# Nanobody variants against a cupin type-2 domain-containing protein

The target is a cupin type-2 domain-containing protein.

Target sequence: MIDKIKWDQVTEEWVSPNISRRLVYLNNVMVAKLFLRKGTFVPEHHHESEQITWVFKGALEFQIEGRKVVVGEGQVLPIPSNVPHAATALEDTEEVDIFSPIRRDWLEGKDTYLRRT

Starting nanobody, numbered sequentially along its chain: EVQLLESGGGLVQPGGSLRLSCAASGFTFGDHPMSWVRQAPGKGPEWVSGIKESGDDTYYARSVEGRFTISRDNSKNTLYLQMNSLRAEDTAVYYCAKVWVYGKYMRNVYIKHRGQGTLVTVSS

Computed backbone of the complex, before any changes:
């Protein structure tokens, strides 16, 4: 039966001391709610999944296409498939990433680039 | 009404062991995947381990793999967590959880119901 989901009842996974995530997904789409502590650096990586990052609180500075792009509260960043990107949290940041296809590497625990931060 | 009752927590030294139990009632226990979830102060519920309906498929968070063993006895409506080689960072309230899993992945689950929890304190 289809029903609503409360984010606070989705398990929180701390992939490092500085990054947590909560995941809701279907077969082809994933919504990830992330928290990043101020100063957190996500190393440059890429993935097949298209990504839309939506910042709800705080700010992320992306390094993408040789540029720095600051995404603040209420702003979104669309990242096409396989575009390399890195990010730094300029503040304690609450943000949502939307992925299609789903991030199977995250679900299988094969996301070592996050776990070293 | 779904009821989950955790027990077996306590104070233990680093390197020690504990076995947690969870008595389940008010639903068909053998038809549902189950998880252990823990919550330390200031954090959300952290997934620790999951088990499929039959008990044959078990899953562990990387932080506990090799140290913890989840099991279930469907004839007794009971879920277990054997915790060995305990560390200070394992200190938390541990909850037995009836979970919803979208698809086949037991990592990052939705907590439908949980018990009151049992406190595990790992300290010298």
């Amino acid at each position: 039966m289809i029903d609503k989901i409360k984010w606070d009842q989705v398990t929180e996974e701390w992939v490092s001391p500085n990054i947590s995530r909560r995941l809701v997904y279907l077969n082809n789409v994933m919504v990830a709610k992330l928290f990043l502590r101020k100063g957190t650096f996500v190393p440059e990586h890429h993935h097949e999944s298209e990504q839309i990052t939506w910042v709800f609180k705080g700010a992320l500075e992306f390094q993408i296409e040789g540029r720095k792009v600051v995404v603040g509260e209420g702003q979104v960043l669309p990242i096409p498939s396989n575009v390399p990107h890195a990010a730094t949290a300029l503040e304690d940041t609450e943000e949502v990433d939307i992925f299609s296809p789903i991030r199977r590497d995250w679900l299988e625990g094969k996301d070592t680039y996050l776990r070293r931060t | 009404e779904v009821q989950l009752l955790e027990s077996g927590g306590g104070l233990v030294q680093p390197g020690g062991s504990l076995r947690l139990s969870c008595a389940a009632s008010g639903f068909t226990f053998g038809d549902h995947p189950m998880s252990w979830v823990r919550q330390a102060p200031g954090k959300g519920p952290e997934w620790v381990s999951g088990i499929k309906e039959s008990g044959d498929d078990t899953y562990y968070a990387r932080s506990v793999e090799g140290r913890f063993t989840i099991s279930r006895d469907n004839s007794k409506n009971t879920l277990y967590l054997q915790m060995n080689s305990l560390r200070a960072e394992d200190t938390a309230v541990y909850y037995c959880a009836k979970v919803w899993v979208y698809g086949k992945y037991m990592r990052n689950v939705y907590i439908k119901h949980r018990g009151q929890g049992t406190l595990v304190t790992v300290s010298s």

All structures and binding changes described here are computational predictions rather than experimental observations.

## Step 1: Arg107→Tyr and Ile111→Leu

Problem: In the binder's CDR3 loop, Arg107 lies near the like-charged target Arg115. Binder Ile111 hydrogen-bonds through its backbone to target Gln9 and rests against target Thr11. What happens with Arg107→Tyr and Ile111→Leu together?

Solution: The variant is predicted to bind far more weakly than the starting design, which remains the current lead. No reliable binding arrangement emerges, and the loss cannot be assigned to either replacement alone.

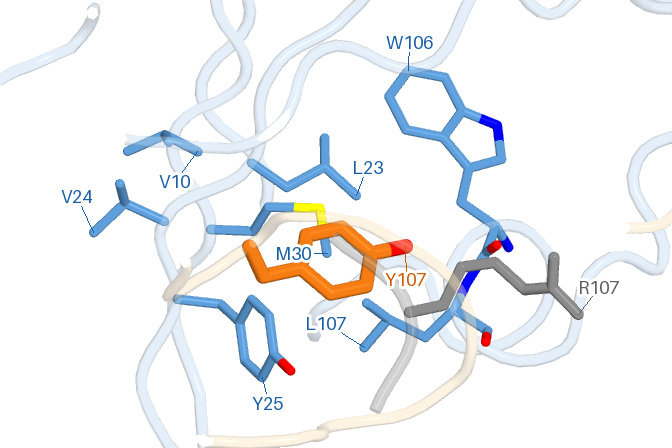
Arg107→Tyr is overlaid on the earlier pose, with the old side chain gray, the new one orange and target residues, including Leu23, Tyr25 and Trp106, blue. These views use one predicted model apiece and draw its polar contacts as dashes; some don't hold up in repeat predictions, and the text doesn't count them.

## Step 2: Asn108→Asp

Problem: Binder Asn108 hydrogen-bonds to target Glu13 and touches target Leu23. How does Asn108→Asp, similar in shape but negatively charged, compare?

Solution: It underperforms severely in silico and is dropped. Its contacts are uncertain, but a carboxylate would plausibly repel target Glu13 and be costly to shield from water beside target Leu23.

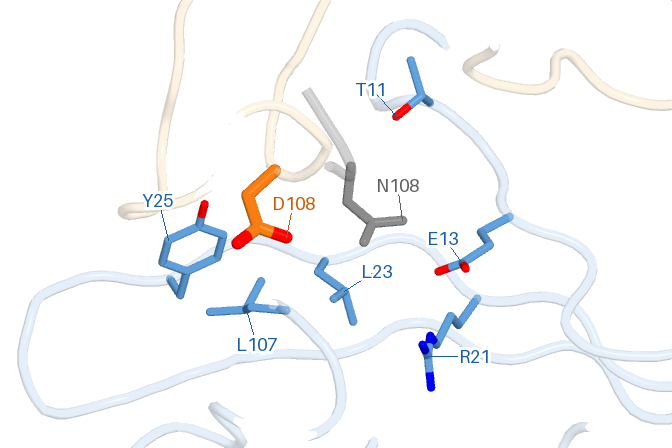
Asn108→Asp is overlaid on the earlier pose near target Glu13, Arg21 and Leu23.

## Step 3: Arg107→Phe

Problem: Arg107→Phe exchanges the binder's positive charge near target Arg115 for a nonpolar ring. What does this replacement do?

Solution: Predicted binding is much weaker, so arginine stays. The model cannot place the variant with confidence. Any relief of repulsion seems outweighed by the loss of arginine's charge or flexibility, although its proximity to target Arg115 does not explain this.

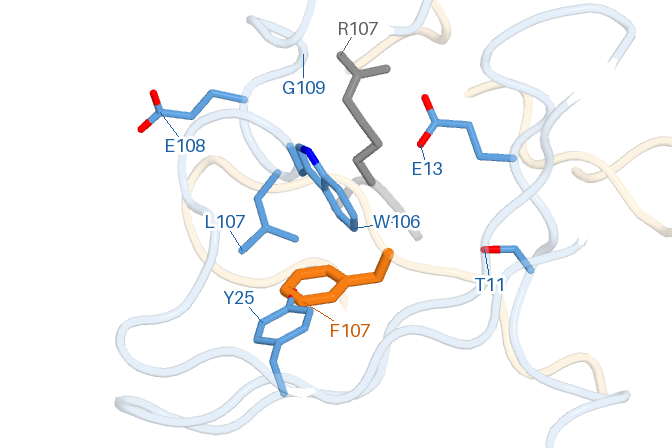
Arg107→Phe is superimposed on the earlier pose with target Glu13, Trp106 and Leu107.

## Step 4: Asn108→Lys

Problem: Asn108→Lys puts a long, positive side chain where the binder's asparagine meets target Glu13 and Leu23. How does the design respond?

Solution: It is predicted to bind more weakly, though the loss is smaller than with aspartate, and the current lead stands. There is no dependable structure to show a salt bridge to target Glu13. Since both charges lose ground, this site may prefer a neutral residue.

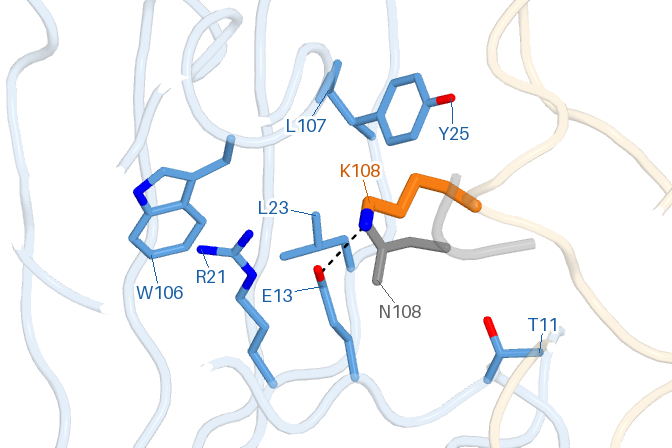
Asn108→Lys is shown with target Glu13, Leu23 and Leu107.

## Step 5: Arg107→Trp

Problem: Arg107→Trp gives the binder a large ring system that can donate a hydrogen bond, in place of the charge near target Arg115. What follows?

Solution: This variant underperforms by a wide margin in silico, has no well-defined placement and is set aside. Every aromatic tried here has accompanied a large loss, suggesting that rigid, uncharged bulk suits the position poorly.

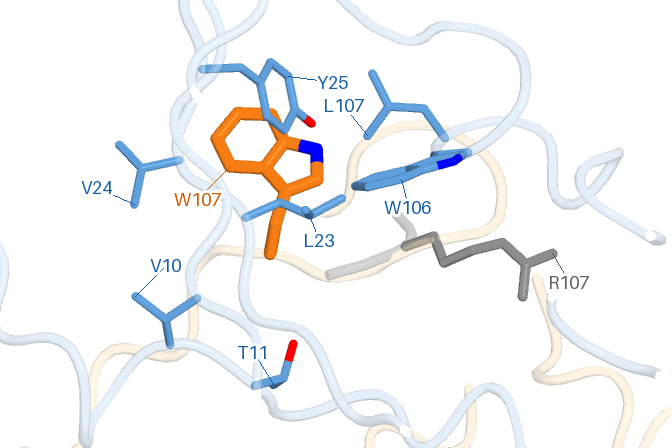
Arg107→Trp is laid onto the earlier pose beside target Leu23, Tyr25 and Trp106.

## Step 6: Arg107→Lys

Problem: Arg107→Lys retains the binder's positive charge near target Arg115 but carries it on a compact amine. Does the distinction matter?

Solution: The variant is predicted to bind more tightly and becomes the current lead. Binder Lys107 is still near target Arg115 and now contacts target Leu107, while binder Tyr105 gains a hydrogen bond to target Glu108. A slimmer cation may fit more easily than arginine's broad guanidinium group.

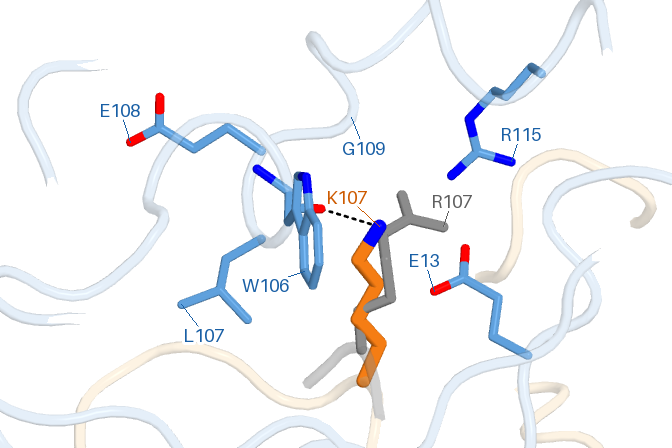
Arg107→Lys is shown with target Leu107, Glu108 and Arg115.

## Step 7: Tyr102→Asp

Problem: Binder Tyr102, also in CDR3, lies against target Tyr25 and Leu26. What is the effect of Tyr102→Asp?

Solution: The design underperforms greatly in silico, so tyrosine is retained. Although the new contacts cannot be trusted, a short, charged side chain is probably a poor partner for these largely nonpolar neighbors.

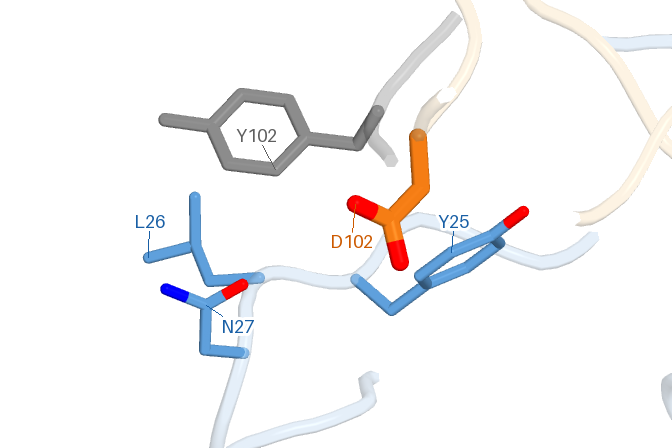
Tyr102→Asp appears beside target Tyr25, Leu26 and Asn27.

## Step 8: Val109→Leu

Problem: The backbone of binder Val109 hydrogen-bonds to target Thr11. Val109→Leu adds a carbon and moves the side chain's branch outward. How does it fare?

Solution: Much weaker binding is predicted, with no convincing complex, and valine stays. Valine's branching next to the backbone favors an extended chain, so leucine may disturb the pairing with target Thr11, or simply crowd it.

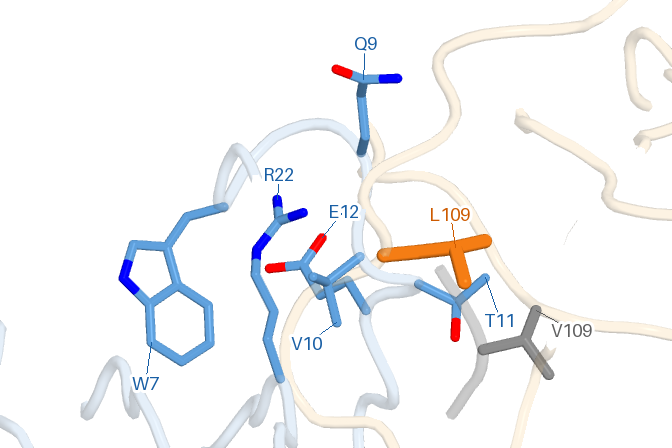
Val109→Leu is overlaid on the earlier pose with target Val10, Thr11 and Glu12.

## Step 9: Lys107→Asn

Problem: Binder Lys107 touches target Leu107 and sits near target Arg115. What comes of Lys107→Asn, which is shorter and neutral but still polar?

Solution: It falls far behind the current lead in silico and is discarded. Its position on the target is unresolved. Together with the aromatic replacements, this suggests that the site needs length, flexibility and positive charge, despite the nearby target arginine.

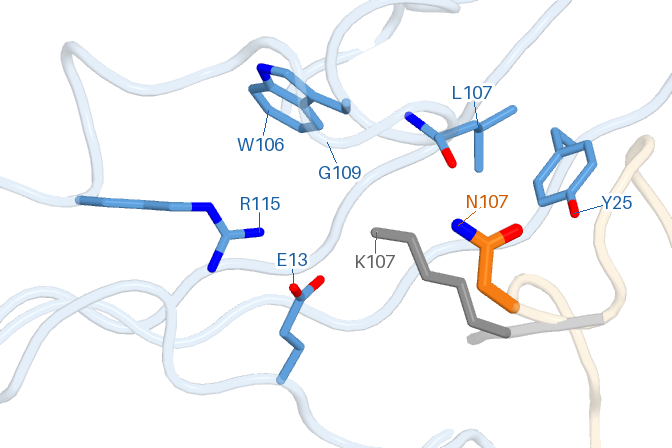
Lys107→Asn is superimposed on the earlier pose near target Glu13, Leu107 and Arg115.

## Step 10: Tyr110→Trp

Problem: In CDR3, binder Tyr110 contacts target Ile5 and Gln9 and hydrogen-bonds to the latter. What does enlarging the ring through Tyr110→Trp do?

Solution: The variant is predicted to bind far more weakly and is not kept. The model settles on no credible arrangement, perhaps because the larger ring has too little room beside the paired backbones of binder and target.

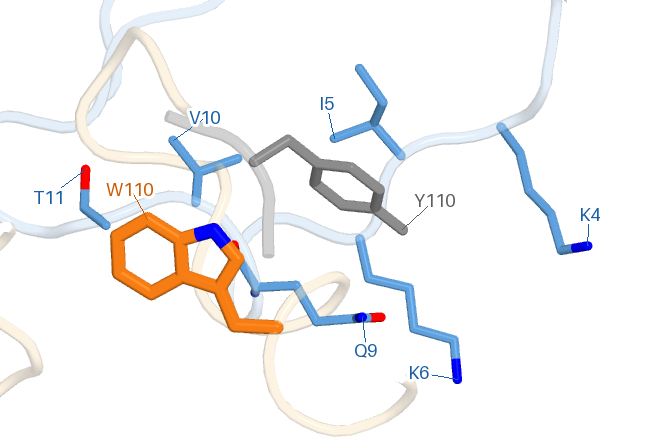
Tyr110→Trp is laid onto the earlier pose with target Ile5, Gln9 and Val10.

## Step 11: Trp100→Leu

Problem: Binder Trp100, early in CDR3, leans on target Ile5. How does the smaller hydrophobic side chain of Trp100→Leu compare?

Solution: It underperforms in silico, so tryptophan remains. Binder Leu100 only grazes target Met1. Elsewhere, binder Lys112 gains a salt bridge to target Asp3, while binder Asn108 loses its hydrogen bond to target Glu13. Leucine seems too small to cover target Ile5, and the new charge pair apparently does not compensate.

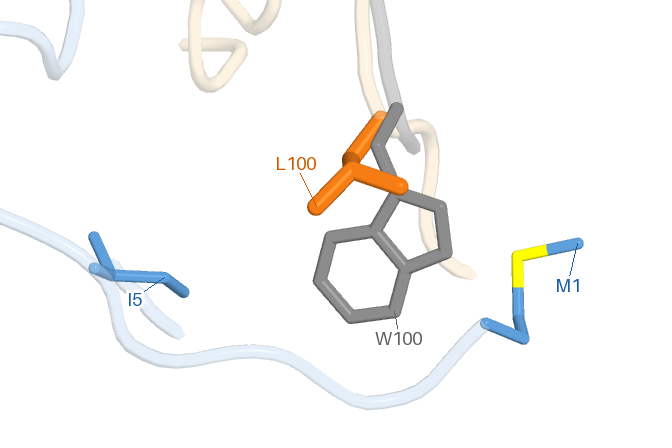
Trp100→Leu is shown with target Met1 and Ile5.

## Step 12: Tyr102→Ile and Tyr105→Thr

Problem: Binder Tyr102 contacts target Tyr25 and Leu26. Binder Tyr105 touches target Tyr25 and Leu107, and hydrogen-bonds to target Arg104, Glu108 and, through its backbone, Tyr25. What results from Tyr102→Ile with Tyr105→Thr?

Solution: Predicted binding weakens sharply, and neither replacement is kept. No trustworthy complex is available to inspect. Threonine probably cannot span the contacts of binder Tyr105, but the two effects cannot be separated.

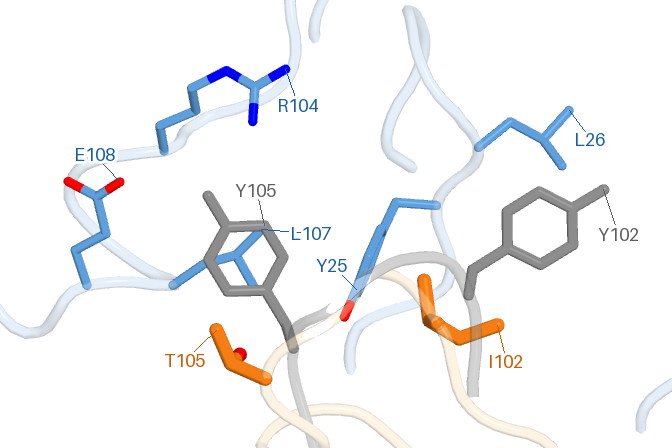
Tyr102→Ile and Tyr105→Thr are overlaid on the earlier pose near target Tyr25, Arg104 and Glu108.

## Step 13: Tyr110→Arg

Problem: Tyr110→Arg puts a long, charged hydrogen-bond donor where the binder's ring meets target Ile5 and Gln9. Which way does predicted binding move?

Solution: It becomes far weaker in the model, leaving the current lead unchanged. The binding geometry is uncertain, but arginine's length and charge may both be awkward beside the nonpolar target Ile5.

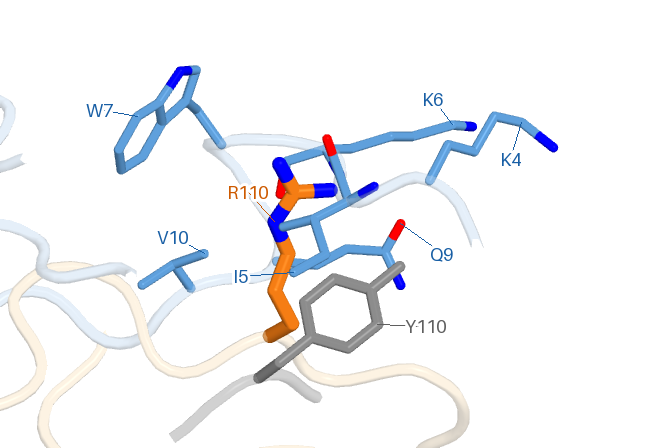
Tyr110→Arg is superimposed on the earlier pose with target Ile5, Lys6 and Gln9.

## Step 14: Tyr102→Leu and Asn108→Phe

Problem: Binder Tyr102 rests on target Tyr25 and Leu26, while binder Asn108 hydrogen-bonds to target Glu13 and touches target Leu23. What do Tyr102→Leu and Asn108→Phe do together?

Solution: The pair outperforms in silico and joins Lys107 in the current lead. Binder Phe108 nestles against target Leu23 and Leu107, whereas binder Leu102 only brushes target Tyr25. Binder Lys107 leaves target Leu107 to lie against target Glu13 in a salt bridge, and binder Tyr105 loses its hydrogen bonds to target Arg104 and Glu108. The hydrophobic contact and salt bridge plausibly outweigh those losses, though neither replacement can take sole credit.

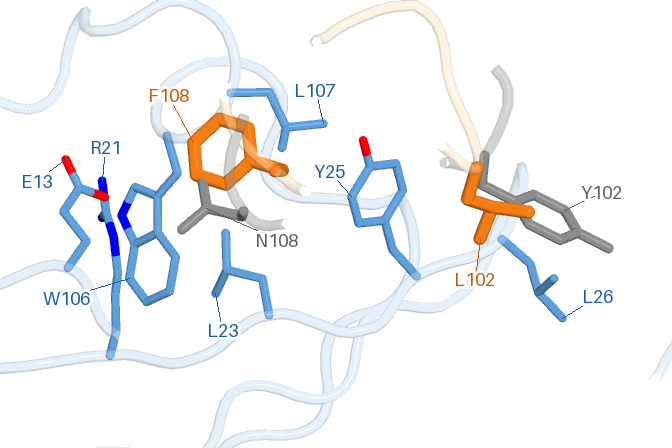
Asn108→Phe and Tyr102→Leu appear with target Glu13, Leu23, Tyr25 and Leu107.

## Step 15: Leu102→Val and Tyr110→Trp

Problem: Binder Leu102 makes only glancing contact with target Tyr25, and binder Tyr110 now rests against target Ile5 and Val10. How does Leu102→Val combined with Tyr110→Trp fare?

Solution: The variant is predicted to bind much more weakly, lacks a reliable placement and is dropped. Tyr110→Trp alone causes a large loss in step 10 and may do so again, leaving the effect of binder Val102 unknown.

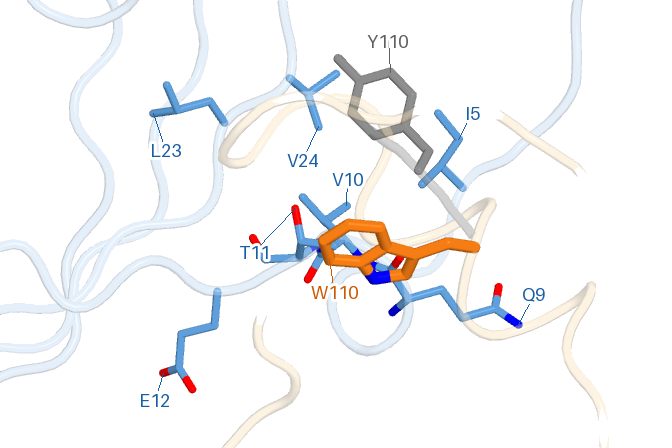
Tyr110→Trp is overlaid on the earlier pose beside target Ile5, Val10 and Val24.

## Step 16: Tyr110→Val

Problem: Tyr110→Val exchanges the binder ring touching target Ile5 and Val10 for a small, branched, nonpolar group. What is the result?

Solution: This design is predicted to bind far more tightly and becomes the current lead. Binder Val110 contacts target Ile5 and Gln9. The backbone of binder Ile111 gains a hydrogen bond to target Gln9, and binder Tyr105 recovers its bond to target Glu108. Compact valine may let the backbones pair more neatly than tyrosine does, consistent with the losses for bulky tryptophan and long arginine.

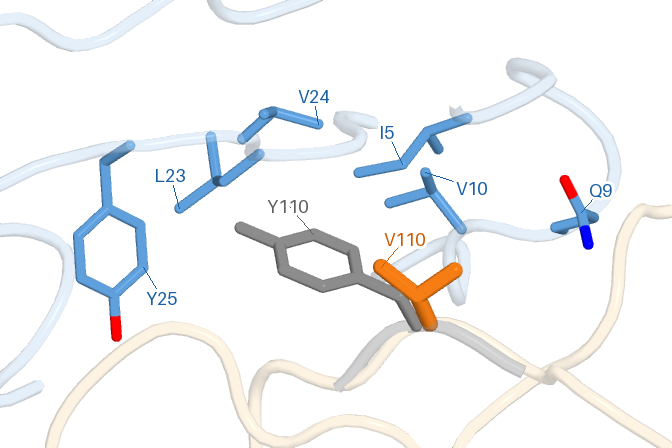
Tyr110→Val is shown with target Ile5, Gln9 and Val10.

## Step 17: Trp100→Leu and Phe108→Asn

Problem: Binder Trp100 contacts target Ile5, and binder Phe108 contacts target Leu23 and Leu107. What happens with Trp100→Leu and Phe108→Asn?

Solution: The combination underperforms heavily in silico and is not adopted. Binder Leu100 finds no consistent partner, and binder Asn108 touches target Leu23 but not target Leu107. Binder Lys107 also loses its close packing with target Glu13. Trp100→Leu alone costs less in step 11, hinting that Phe108 matters too, although the surrounding sequences differ.

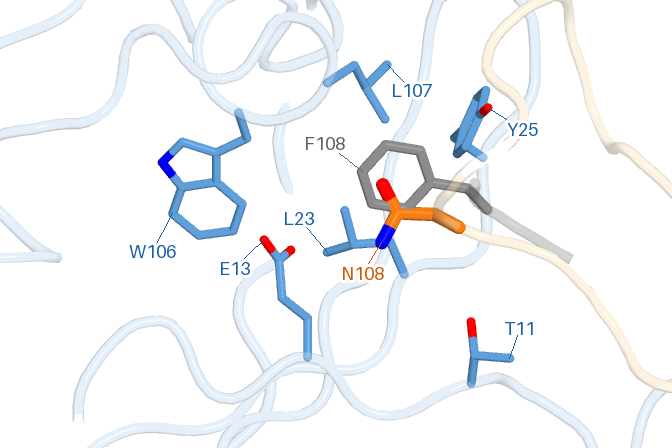
Phe108→Asn appears with target Glu13, Leu23 and Leu107.

## The best design

The design from step 16 ranks highest and is predicted to bind far more tightly than the start. It carries Tyr102→Leu, Arg107→Lys, Asn108→Phe and Tyr110→Val.

Final sequence: EVQLLESGGGLVQPGGSLRLSCAASGFTFGDHPMSWVRQAPGKGPEWVSGIKESGDDTYYARSVEGRFTISRDNSKNTLYLQMNSLRAEDTAVYYCAKVWVLGKYMKFVVIKHRGQGTLVTVSS

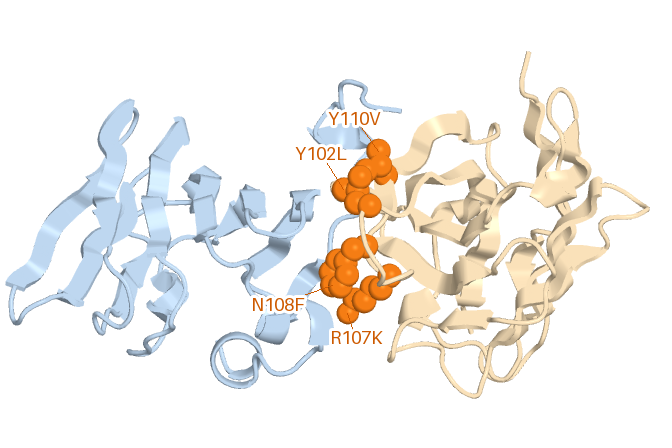
The whole final complex shows the target in pale blue and the binder in pale orange, with side chains that differ from the start as orange spheres.

## What this target wants from a binder

The predictions favor an interface built on backbone pairing, with CDR3 residues Val109 and Ile111 bonding to target Thr11 and Gln9. In the binder's framework, Gly44 and Pro45 add backbone hydrogen bonds to target Glu12, Trp47 touches target Thr11, and Lys43 meets target Trp14. These framework positions are not varied here.

Around that pairing, the model prefers a small, branched, nonpolar residue at binder position 110 and a large aromatic at 100, both against target Ile5. It favors lysine at binder position 107, within reach of target Glu13. Binder Phe108 appears to suit target Leu23 and Leu107, and binder Tyr105 to suit target Leu107 and Glu108. Binder Leu102, which ends up against target Val24, is tolerated. The evidence for these last three residues comes only from paired replacements.

On the binder, the predictions argue against aromatics or asparagine at 107, either charge at 108, aspartate at 102, leucine at 100 or 109, and tryptophan or arginine at 110.